The target is (S)-2-haloacid dehalogenase from Xanthobacter autotrophicus.

Target sequence: MIKAVVFDAYGTLFDVQSVADATERAYPGRGEYITQVWRQKQLEYSWLRALMGRYADFWGVTREALAYTLGTLGLEPDESFLADMAQAYNRLTPYPDAAQCLAELAPLKRAILSNGAPDMLQALVANAGLTDSFDAVISVDAKRVFKPHPDSYALVEEVLGVTPAEVLFVSSNGFDVGGAKNFGFSVARVARLSQEALARELVSGTIAPLTMFKALRMREETYAEAPDFVVPALGDLPRLVRGMAGAHLAPAV

Starting nanobody, numbered sequentially along the chain: QVQLVESGGGLVQAGGSLRLSCAASGFTFSIYVWHWYRQAPGKEREWVAAIRYNGDFIHYADSVKGRFTISRDNAKNTVYLQMNSLKPEDTAVYYCNVIAREEGEPSENYWGQGTQVTVSS

The two are predicted to dock like this:
């Protein structure tokens, strides 16, 4: 019986591409490049810091990834600028079906498990108007490792008082689907991009940075077990979960 | 070439039983999860039950729990849905679905054509 639905934040509930407005305003003509390299290095640094045992929180990682990205353009912004720019990650646009999906799950425990630092996640959820939609907002900072390290997923059990078999984990990020499956959660992958659409983008001319990001980050990773569900949007989850929750959800009468 | 073929639907009185089958053919790659879905006229498709290929994940929709049993026969590449204590509300087209992955590709949904179940009062 599923007792909790646990969501990834960045790229699952909140659209990381929404930072592009801030990067384009700061560097007209370069916003898409900066947006995609910044996100890719942010993820890479989180993985590398977990592997090296040299933890810095996600706020630090986000600013370091931005500094790297601007450095590729020959720029050396001061720390004040990096911090101000990085605030865009605290103001991401939620996906349009996120609020309704969360509302329809209300009798179940609803939580975030995220790489984000505690203050980042608090601001992100508040800015999106979703503060009351979660029973817990769980940062991996409590374990000082990043996804997909198993200790990050173990926080779900500790905070929610559930077993892995009682969790449906929801993510659009392939490494996170893989990490959650390896830990023992049931997993729903949110697959927003069709492989046919991506294939058409890849053959249509010069490959844009966003198209490269789709190819790198929006496909399923195949080194791990397959997810238990594949849905095109968050809005498809409540129909699945109503049955899994048993008597916790209101009957459709 | 890939096919999922449902069978076993029909007309039954309330309180009766039916056993649905879904046979997979043409799959030269791994099936990971079997699902049953259903769709009543004028309603959205709803999930009914799931079983993993290795049998360690079995879940039911609340509306069918205790009345329906999902099982599979991996040697025949077939999933079953035993439906007992049928109610008029169970009237729907029942669809077989699999989560399967070709090597090097993302997992995809594959769907059967559906089989009609009608439960009369």
């Amino acid at each position: 019986m599923i007792k909790a639905v646990v969501f990834d934040a960045y790229g699952t509930l909140f659209d990381v591409q929404s930072v592009a407005d801030a990067t384009e305003r700061a560097y007209p003509g370069r916003g898409e490049y900066i947006t995609q390299v910044w996100r890719q290095k942010q993820l890479e640094y989180s993985w590398l810091r977990a592997l090296m045992g040299r933890y810095a929180d996600f706020w630090g990682v986000t600013r370091e990834a931005l500094a790297y990205t601007l450095g590729t353009l020959g720029l050396e912004p001061d720390e004040s600028f990096l911090a101000d720019m990085a605030q865009a990650y605290n103001r991401l646009t939620p996906y349009p079906d996120a609020a309704q999906c969360l509302a329809e799950l209300a009798p179940l425990k609803r939580a975030i498990l995220s790489n984000g630092a505690p203050d980042m996640l608090q601001a992100l959820v508040a800015n999106a108007g979703l503060t009351d939609s979660f029973d817990a907002v769980i940062s991996v900072d409590a374990k000082r490792v990043f996804k997909p390290h198993p200790d990050s997923y173990a926080l779900v059990e500790e905070v929610l008082g559930v077993t892995p078999a009682e969790v449906l984990f929801v993510s659009s990020n392939g490494f996170d689907v893989g990490g959650a499956k390896n830990f023992g959660f049931s997993v729903a992958r949110v697959a927003r991009l069709s492989q046919e659409a991506l294939a058409r983008e890849l053959v249509s001319g010069t490959i844009a940075p966003l198209t490269m990001f789709k190819a790198l980050r929006m496909r399923e990773e195949t080194y791990a077990e397959a997810p238990d569900f594949v849905v095109p949007a968050l809005g498809d989850l409540p129909r699945l979960v109503r049955g899994m929750a048993g008597a916790h959800l209101a009957p459709a009468v | 070439q890939v096919q999922l073929v449902e069978s076993g639907g029909g007309l039954v009185q309330a309180g009766g039983s039916l056993r649905l089958s879904c046979a997979a053919s043409g799959f030269t790659f791994s099936i990971y999860v079997w699902h049953w879905y259903r769709q009543a006229p004028g309603k959205e498709r709803e999930w009914v039950a799931a079983i993993r290929y290795n049998g360690d994940f079995i879940h039911y929709a609340d509306s069918v729990k205790g009345r329906f049993t999902i099982s599979r026969d991996n040697a025949k590449n077939t999933v079953y849905l035993q439906m007992n204590s049928l109610k008029p509300e169970d009237t729907a087209v029942y669809y077989c679905n699999v989560i399967a992955r070709e090597e090097g590709e993302p997992s995809e949904n594959y769907w059967g054509q559906g089989t009609q179940v009608t439960v009369s009062s």

All structures and effects on binding described here were computed, and none was measured.

The first variant put leucine in place of Pro106 in the nanobody's CDR3, and it ranked far worse than the starting design, its parent. The proline had rested against the target's Gln195 and Arg219, whereas the leucine variant could not be placed reliably on the target. A larger hydrophobic side chain may be a poor match for these polar neighbours.

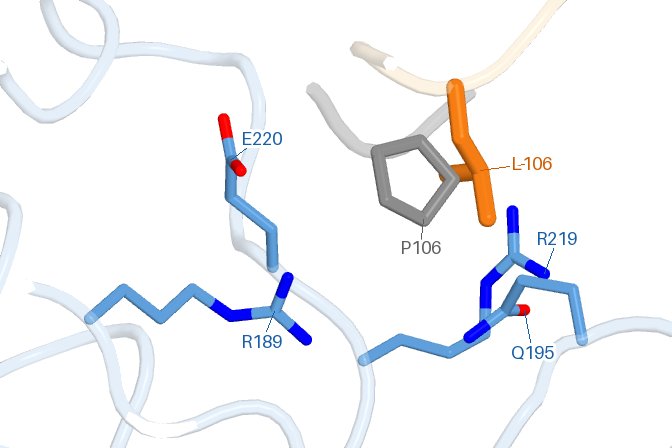
Leucine in place of Pro106, overlaid on the parent's pose near target Arg189, Gln195, Arg219 and Glu220, with the old side chain gray, the new one orange and the target blue. These views use one predicted model apiece and draw its polar contacts as dashes; some don't hold up in repeat predictions, and the text doesn't count them.

Serine in place of Glu103, together with aspartate in place of Pro106, greatly reduced predicted binding. Of these CDR3 positions, only 106 had touched the target consistently, at Gln195 and Arg219. The variant had no dependable binding geometry, so its contacts could not show whether one substitution or the combination was responsible.

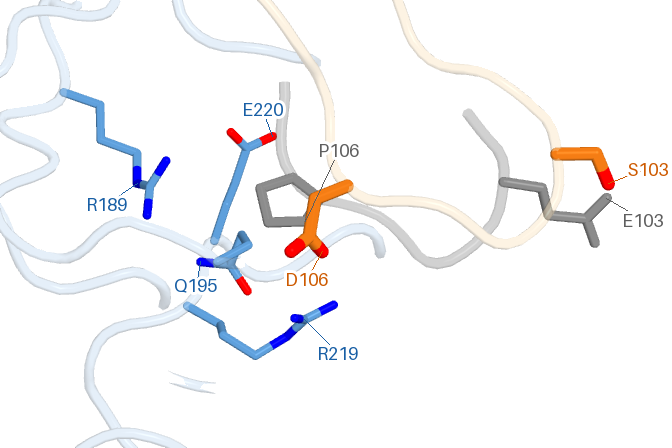
Aspartate in place of Pro106 in the variant also carrying Ser103, overlaid on the parent's pose near target Arg189, Gln195, Arg219 and Glu220.

With phenylalanine in place of Ser107, predicted binding was much weaker. This CDR3 serine had hydrogen-bonded to the target's Glu220 through both its backbone and its hydroxyl, while lying against Pro227. Phenylalanine has no hydroxyl and needs far more room, which probably explains why no convincing complex emerged.

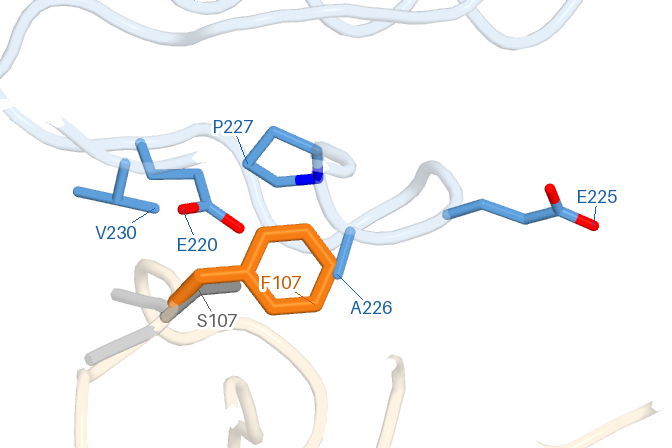
Phenylalanine in place of Ser107, superimposed on the parent's pose beside target Glu220, Ala226 and Pro227.

A variant with aspartate in place of Pro106 and glycine in place of Glu108 ranked far below the parent. The proline had leaned on the target's Gln195 and Arg219, while the glutamate only grazed Gln195. The new orientation was too uncertain to interpret. Glycine can loosen a loop, but this pair alone could not assign the loss to either substitution.

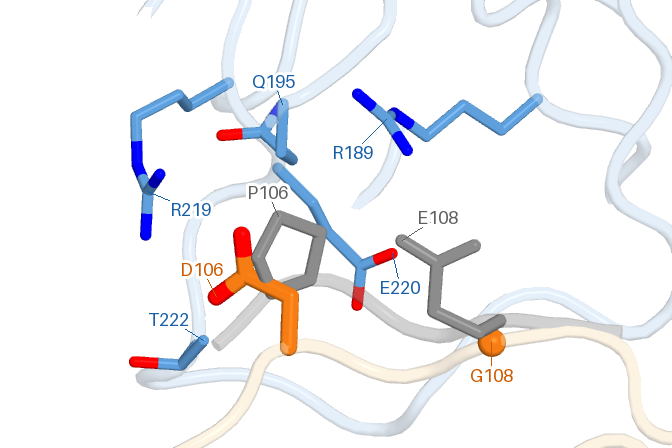
Aspartate in place of Pro106 and glycine in place of Glu108, overlaid on the parent's pose near target Arg189, Gln195, Arg219 and Glu220.

In CDR1, tryptophan in place of Tyr32 sharply reduced predicted binding. The tyrosine had lain against the target's Ala226, and with tryptophan the nanobody found no well-defined position. Being aromatic was not sufficient here, perhaps because the contact or the surrounding loop depends on the particular shape of tyrosine.

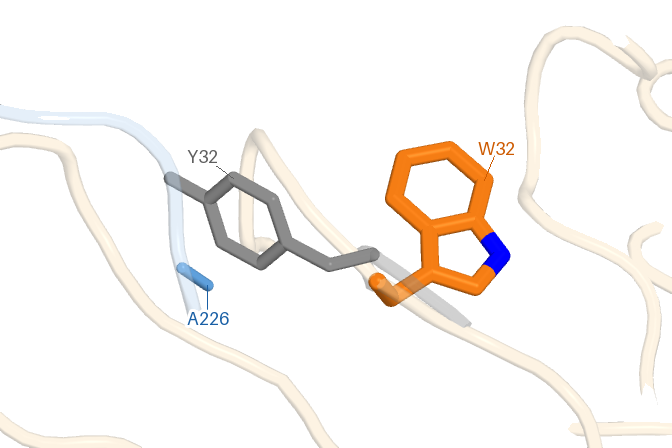
Tryptophan in place of Tyr32, laid onto the parent's pose next to target Ala226.

Predicted binding was also far weaker with arginine in place of Ser107. Arginine might seem a natural partner for the target's Glu220, but no trustworthy complex formed. The serine had bonded to that glutamate at short range, close against Pro227, and a long side chain probably cannot reproduce the arrangement even with a complementary charge.

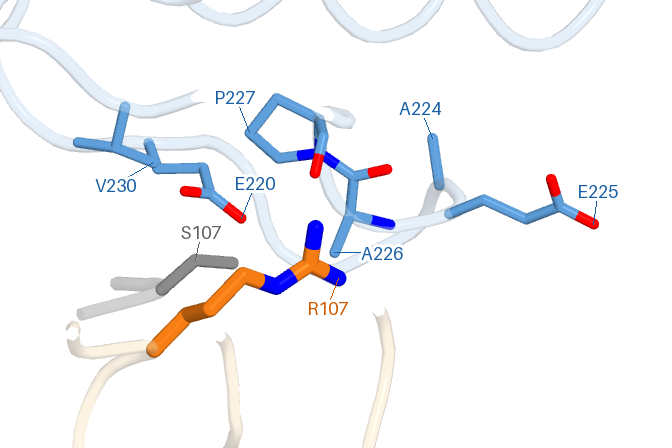
Arginine in place of Ser107, superimposed on the parent's pose near target Glu220, Ala226, Pro227 and Val230.

Histidine in place of Tyr32 and leucine in place of Phe57 gave a variant that ranked much worse. In the parent, the CDR1 tyrosine met the target's Ala226 and the CDR2 phenylalanine met Phe229. Both substitutions shrank a side chain used for packing, but with the complex left unresolved, their effects could not be separated.

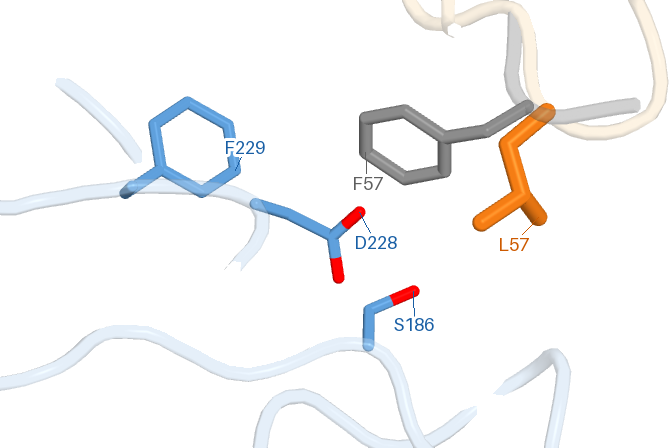
Leucine in place of Phe57, overlaid on the parent's pose near target Ser186, Asp228 and Phe229.

Combining aspartate in place of Phe57 with tyrosine in place of Pro106 reduced predicted binding severely. The first exchanged a ring lying against the target's Phe229 for a charged group, and the second brought a bulky ring to the site by Gln195 and Arg219. Either could have been disruptive, and the variant's placement was too doubtful to say which.

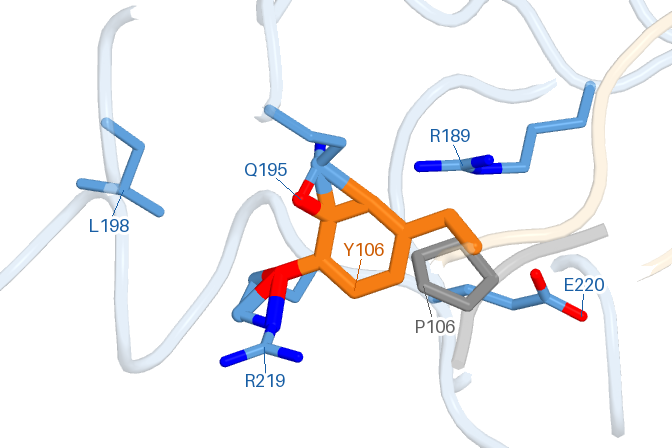
Tyrosine in place of Pro106, with target Arg189, Gln195, Leu198, Arg219 and Glu220.

Aspartate in place of Pro106, on its own, improved predicted binding, and this variant became the parent. Where proline had only packed, aspartate formed salt bridges with the target's Arg189 and Arg219. It also hydrogen-bonded to the backbone of Glu220 and, through its own backbone, to Gln195. The arginines' positive charge apparently outweighed the repulsion from nearby Glu220.

Elsewhere, the nanobody's Glu108 gained a hydrogen bond to Gln195 and its Ala61 settled against Gly243. Its Phe57 left the target's Phe229, and its Arg101 lost hydrogen bonds to the backbone of Thr222 and Ala224. The earlier variants containing Asp106 differed from this one only by Ser103 or Gly108, so each of those had masked a useful substitution.

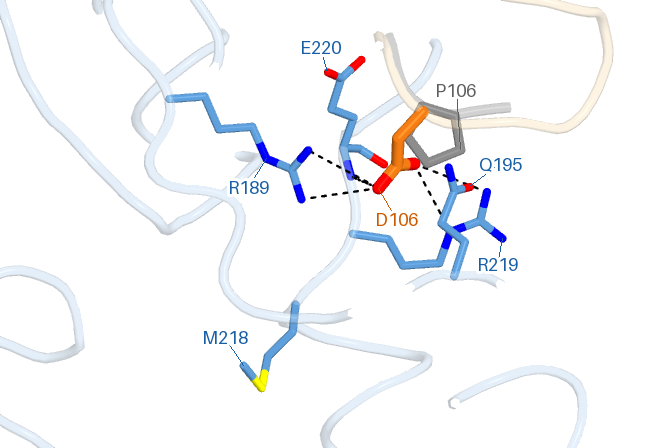
Aspartate in place of Pro106, with target Arg189, Gln195, Met218, Arg219 and Glu220.

Isoleucine in place of Tyr32, paired with valine in place of His59, ranked far worse than the new parent and gave no reliable complex. The tyrosine had still been resting on the target's Ala226, while the CDR2 histidine only brushed Met1 and Ala165. The earlier result with tryptophan made position 32 the likelier cause, although valine was never tested alone.

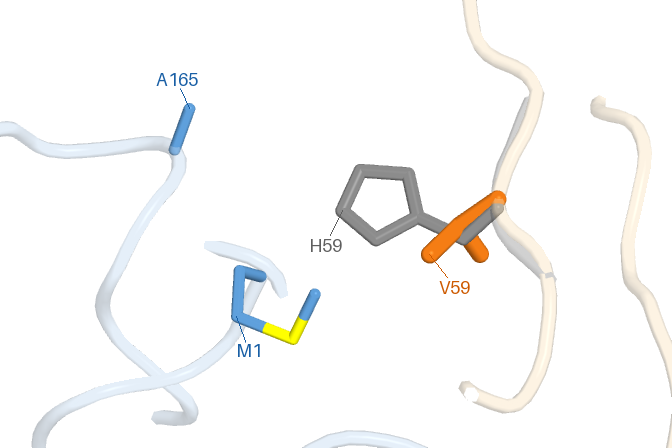
Valine in place of His59, laid onto the parent's pose near target Met1 and Ala165.

Valine in place of Ser107 made predicted binding much weaker. Valine kept the backbone hydrogen bond to the target's Glu220 and packed against Glu220, Ala226 and Pro227, but the bond made by the serine hydroxyl was gone. The nanobody's Gly104 also lost its hydrogen bond to Arg219, and Glu44 its salt bridge to Arg239, while Tyr37 gained contact with Leu240. Extra packing seemed a poor trade for these polar interactions. Like phenylalanine and arginine, valine pointed to a need for a small hydrogen-bonding side chain here.

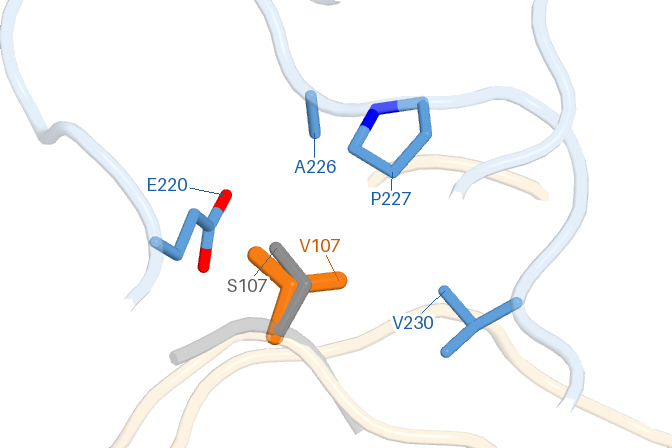
Valine in place of Ser107, with target Glu220, Ala226, Pro227 and Val230.

With alanine in place of Asp56 and glycine in place of Glu108, the design ranked much worse. Position 56, in CDR2, had no lasting contact with the target before or after. Glycine removed the hydrogen bond from Glu108 to the target's Gln195, and the nanobody shifted: Asp106 lost its own bond to Gln195, and Ser107 came away from Pro227. Together with the earlier Gly108 variant, this suggested that the glutamate helps hold CDR3 in position.

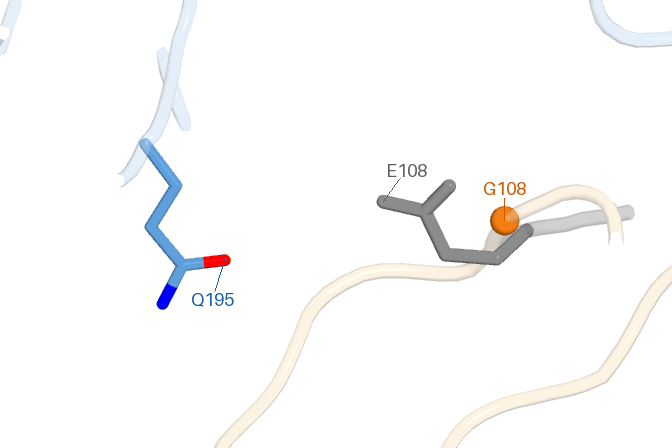
Glycine in place of Glu108, with target Gln195.

Arginine in place of Tyr53, combined with alanine in place of Asp56, gave stronger predicted binding, and both were carried into the next parent. Neither CDR2 position engaged the target consistently in either design. Further away, the nanobody's Arg101 regained its hydrogen bond to the backbone of Thr222, while Ala61 lost touch with Gly243. The pair made CDR2 more positive, which might act indirectly, but the contacts did not clearly explain the gain and neither substitution could be credited alone.

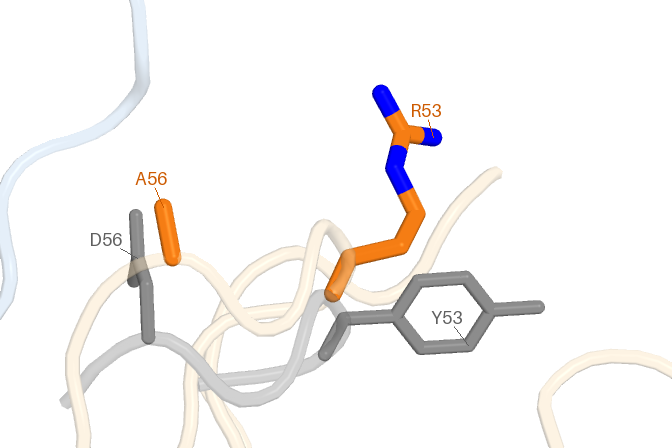
Arginine in place of Tyr53 and alanine in place of Asp56, with no target residue near enough to be drawn.

Serine in place of Glu103 left predicted binding essentially unchanged, and the parent was kept. Neither side chain made a persistent contact with the target, which fitted a neutral result. Yet Ser103 had been very costly alongside Asp106 before the CDR2 substitutions, a difference that the contacts did not account for.

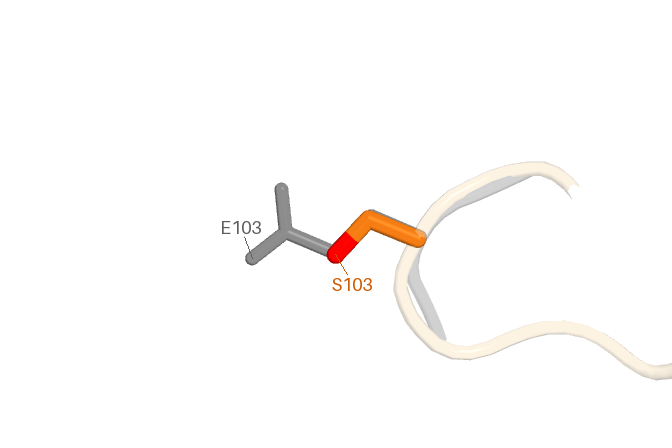
Serine in place of Glu103, with no target residue close enough to show.

Methionine in place of Asp106 greatly reduced predicted binding, leaving no well-supported complex. The aspartate had paired with the target's Arg189 and Arg219 and hydrogen-bonded to Gln195 and the backbone of Glu220. Methionine is longer and uncharged, so it probably added bulk while leaving the arginines without their partner.

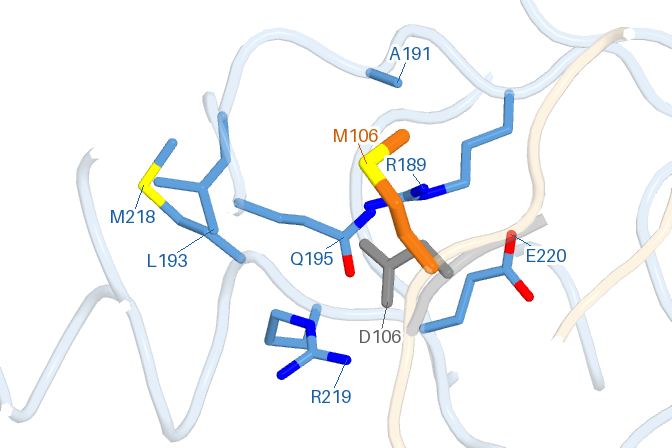
Methionine in place of Asp106, overlaid on the parent's pose among target Arg189, Gln195, Arg219 and Glu220.

A variant with tyrosine in place of Asp106 ranked far worse as well, and its position on the target was uncertain. Although an aromatic ring can stack against arginine, it cannot supply the salt bridges that aspartate made with the target's Arg189 and Arg219. Taken with leucine and methionine, this suggested a site that tolerates compact proline, prefers a short acid and rejects large uncharged side chains.

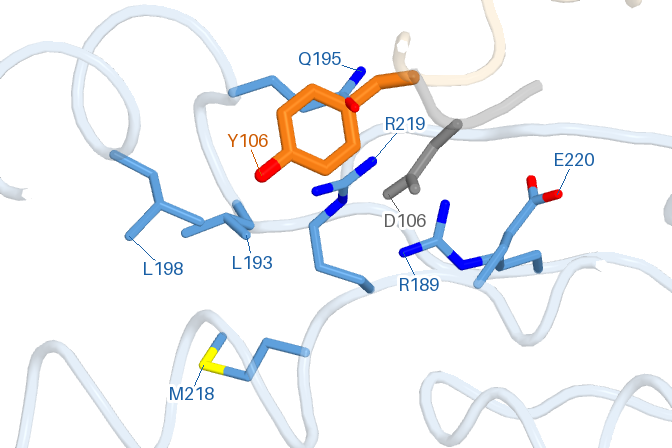
Tyrosine in place of Asp106, superimposed on the parent's pose among target Arg189, Gln195, Arg219 and Glu220.

The best design overall carried arginine in place of Tyr53, alanine in place of Asp56 and aspartate in place of Pro106. It ranked far better than the starting nanobody, and its interface was modelled with confidence.

Final sequence: QVQLVESGGGLVQAGGSLRLSCAASGFTFSIYVWHWYRQAPGKEREWVAAIRRNGAFIHYADSVKGRFTISRDNAKNTVYLQMNSLKPEDTAVYYCNVIAREEGEDSENYWGQGTQVTVSS

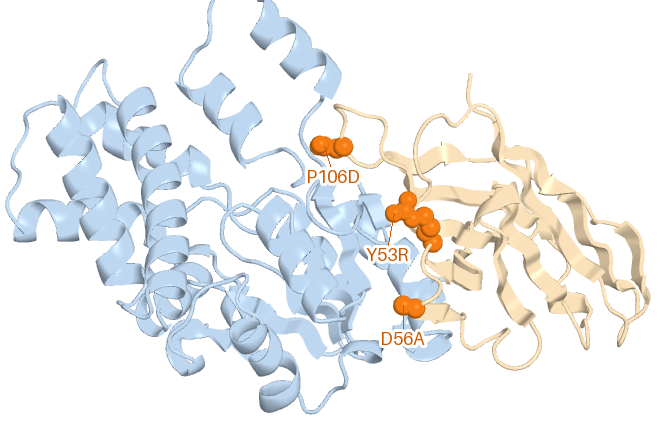
The whole final complex, with the target pale blue, the nanobody pale orange and the side chains that differ from the start as orange spheres.

For this target, the predictions favor a polar, closely fitted CDR3. That means a short acid at nanobody position 106 facing the target's Arg189 and Arg219, serine at 107 bonding to Glu220, and glutamate at 108 reaching Gln195. They also favor keeping tyrosine at 32 against Ala226. Arg53 and Ala56 are favored as a pair, though neither directly supports the interface.

The remaining contacts in the final model were never tested by substitution. In CDR3, Arg101 formed a salt bridge with the target's Glu220, Gly104 bonded to Arg219, and Ile99 and Asn109 met Val230. The nanobody's His35 and Arg52 engaged the target's Asp228. From the framework, Trp47 covered Phe229, Gly243 and Met244, and Glu44 paired with Arg242.

The predictions argue against large uncharged side chains at 106, bulkier or nonpolar replacements for Ser107, glycine at 108 and, less firmly, any exchange of Tyr32. They also favor testing substitutions singly, since Asp106 improved the ranking alone after appearing in pairs that ranked far worse.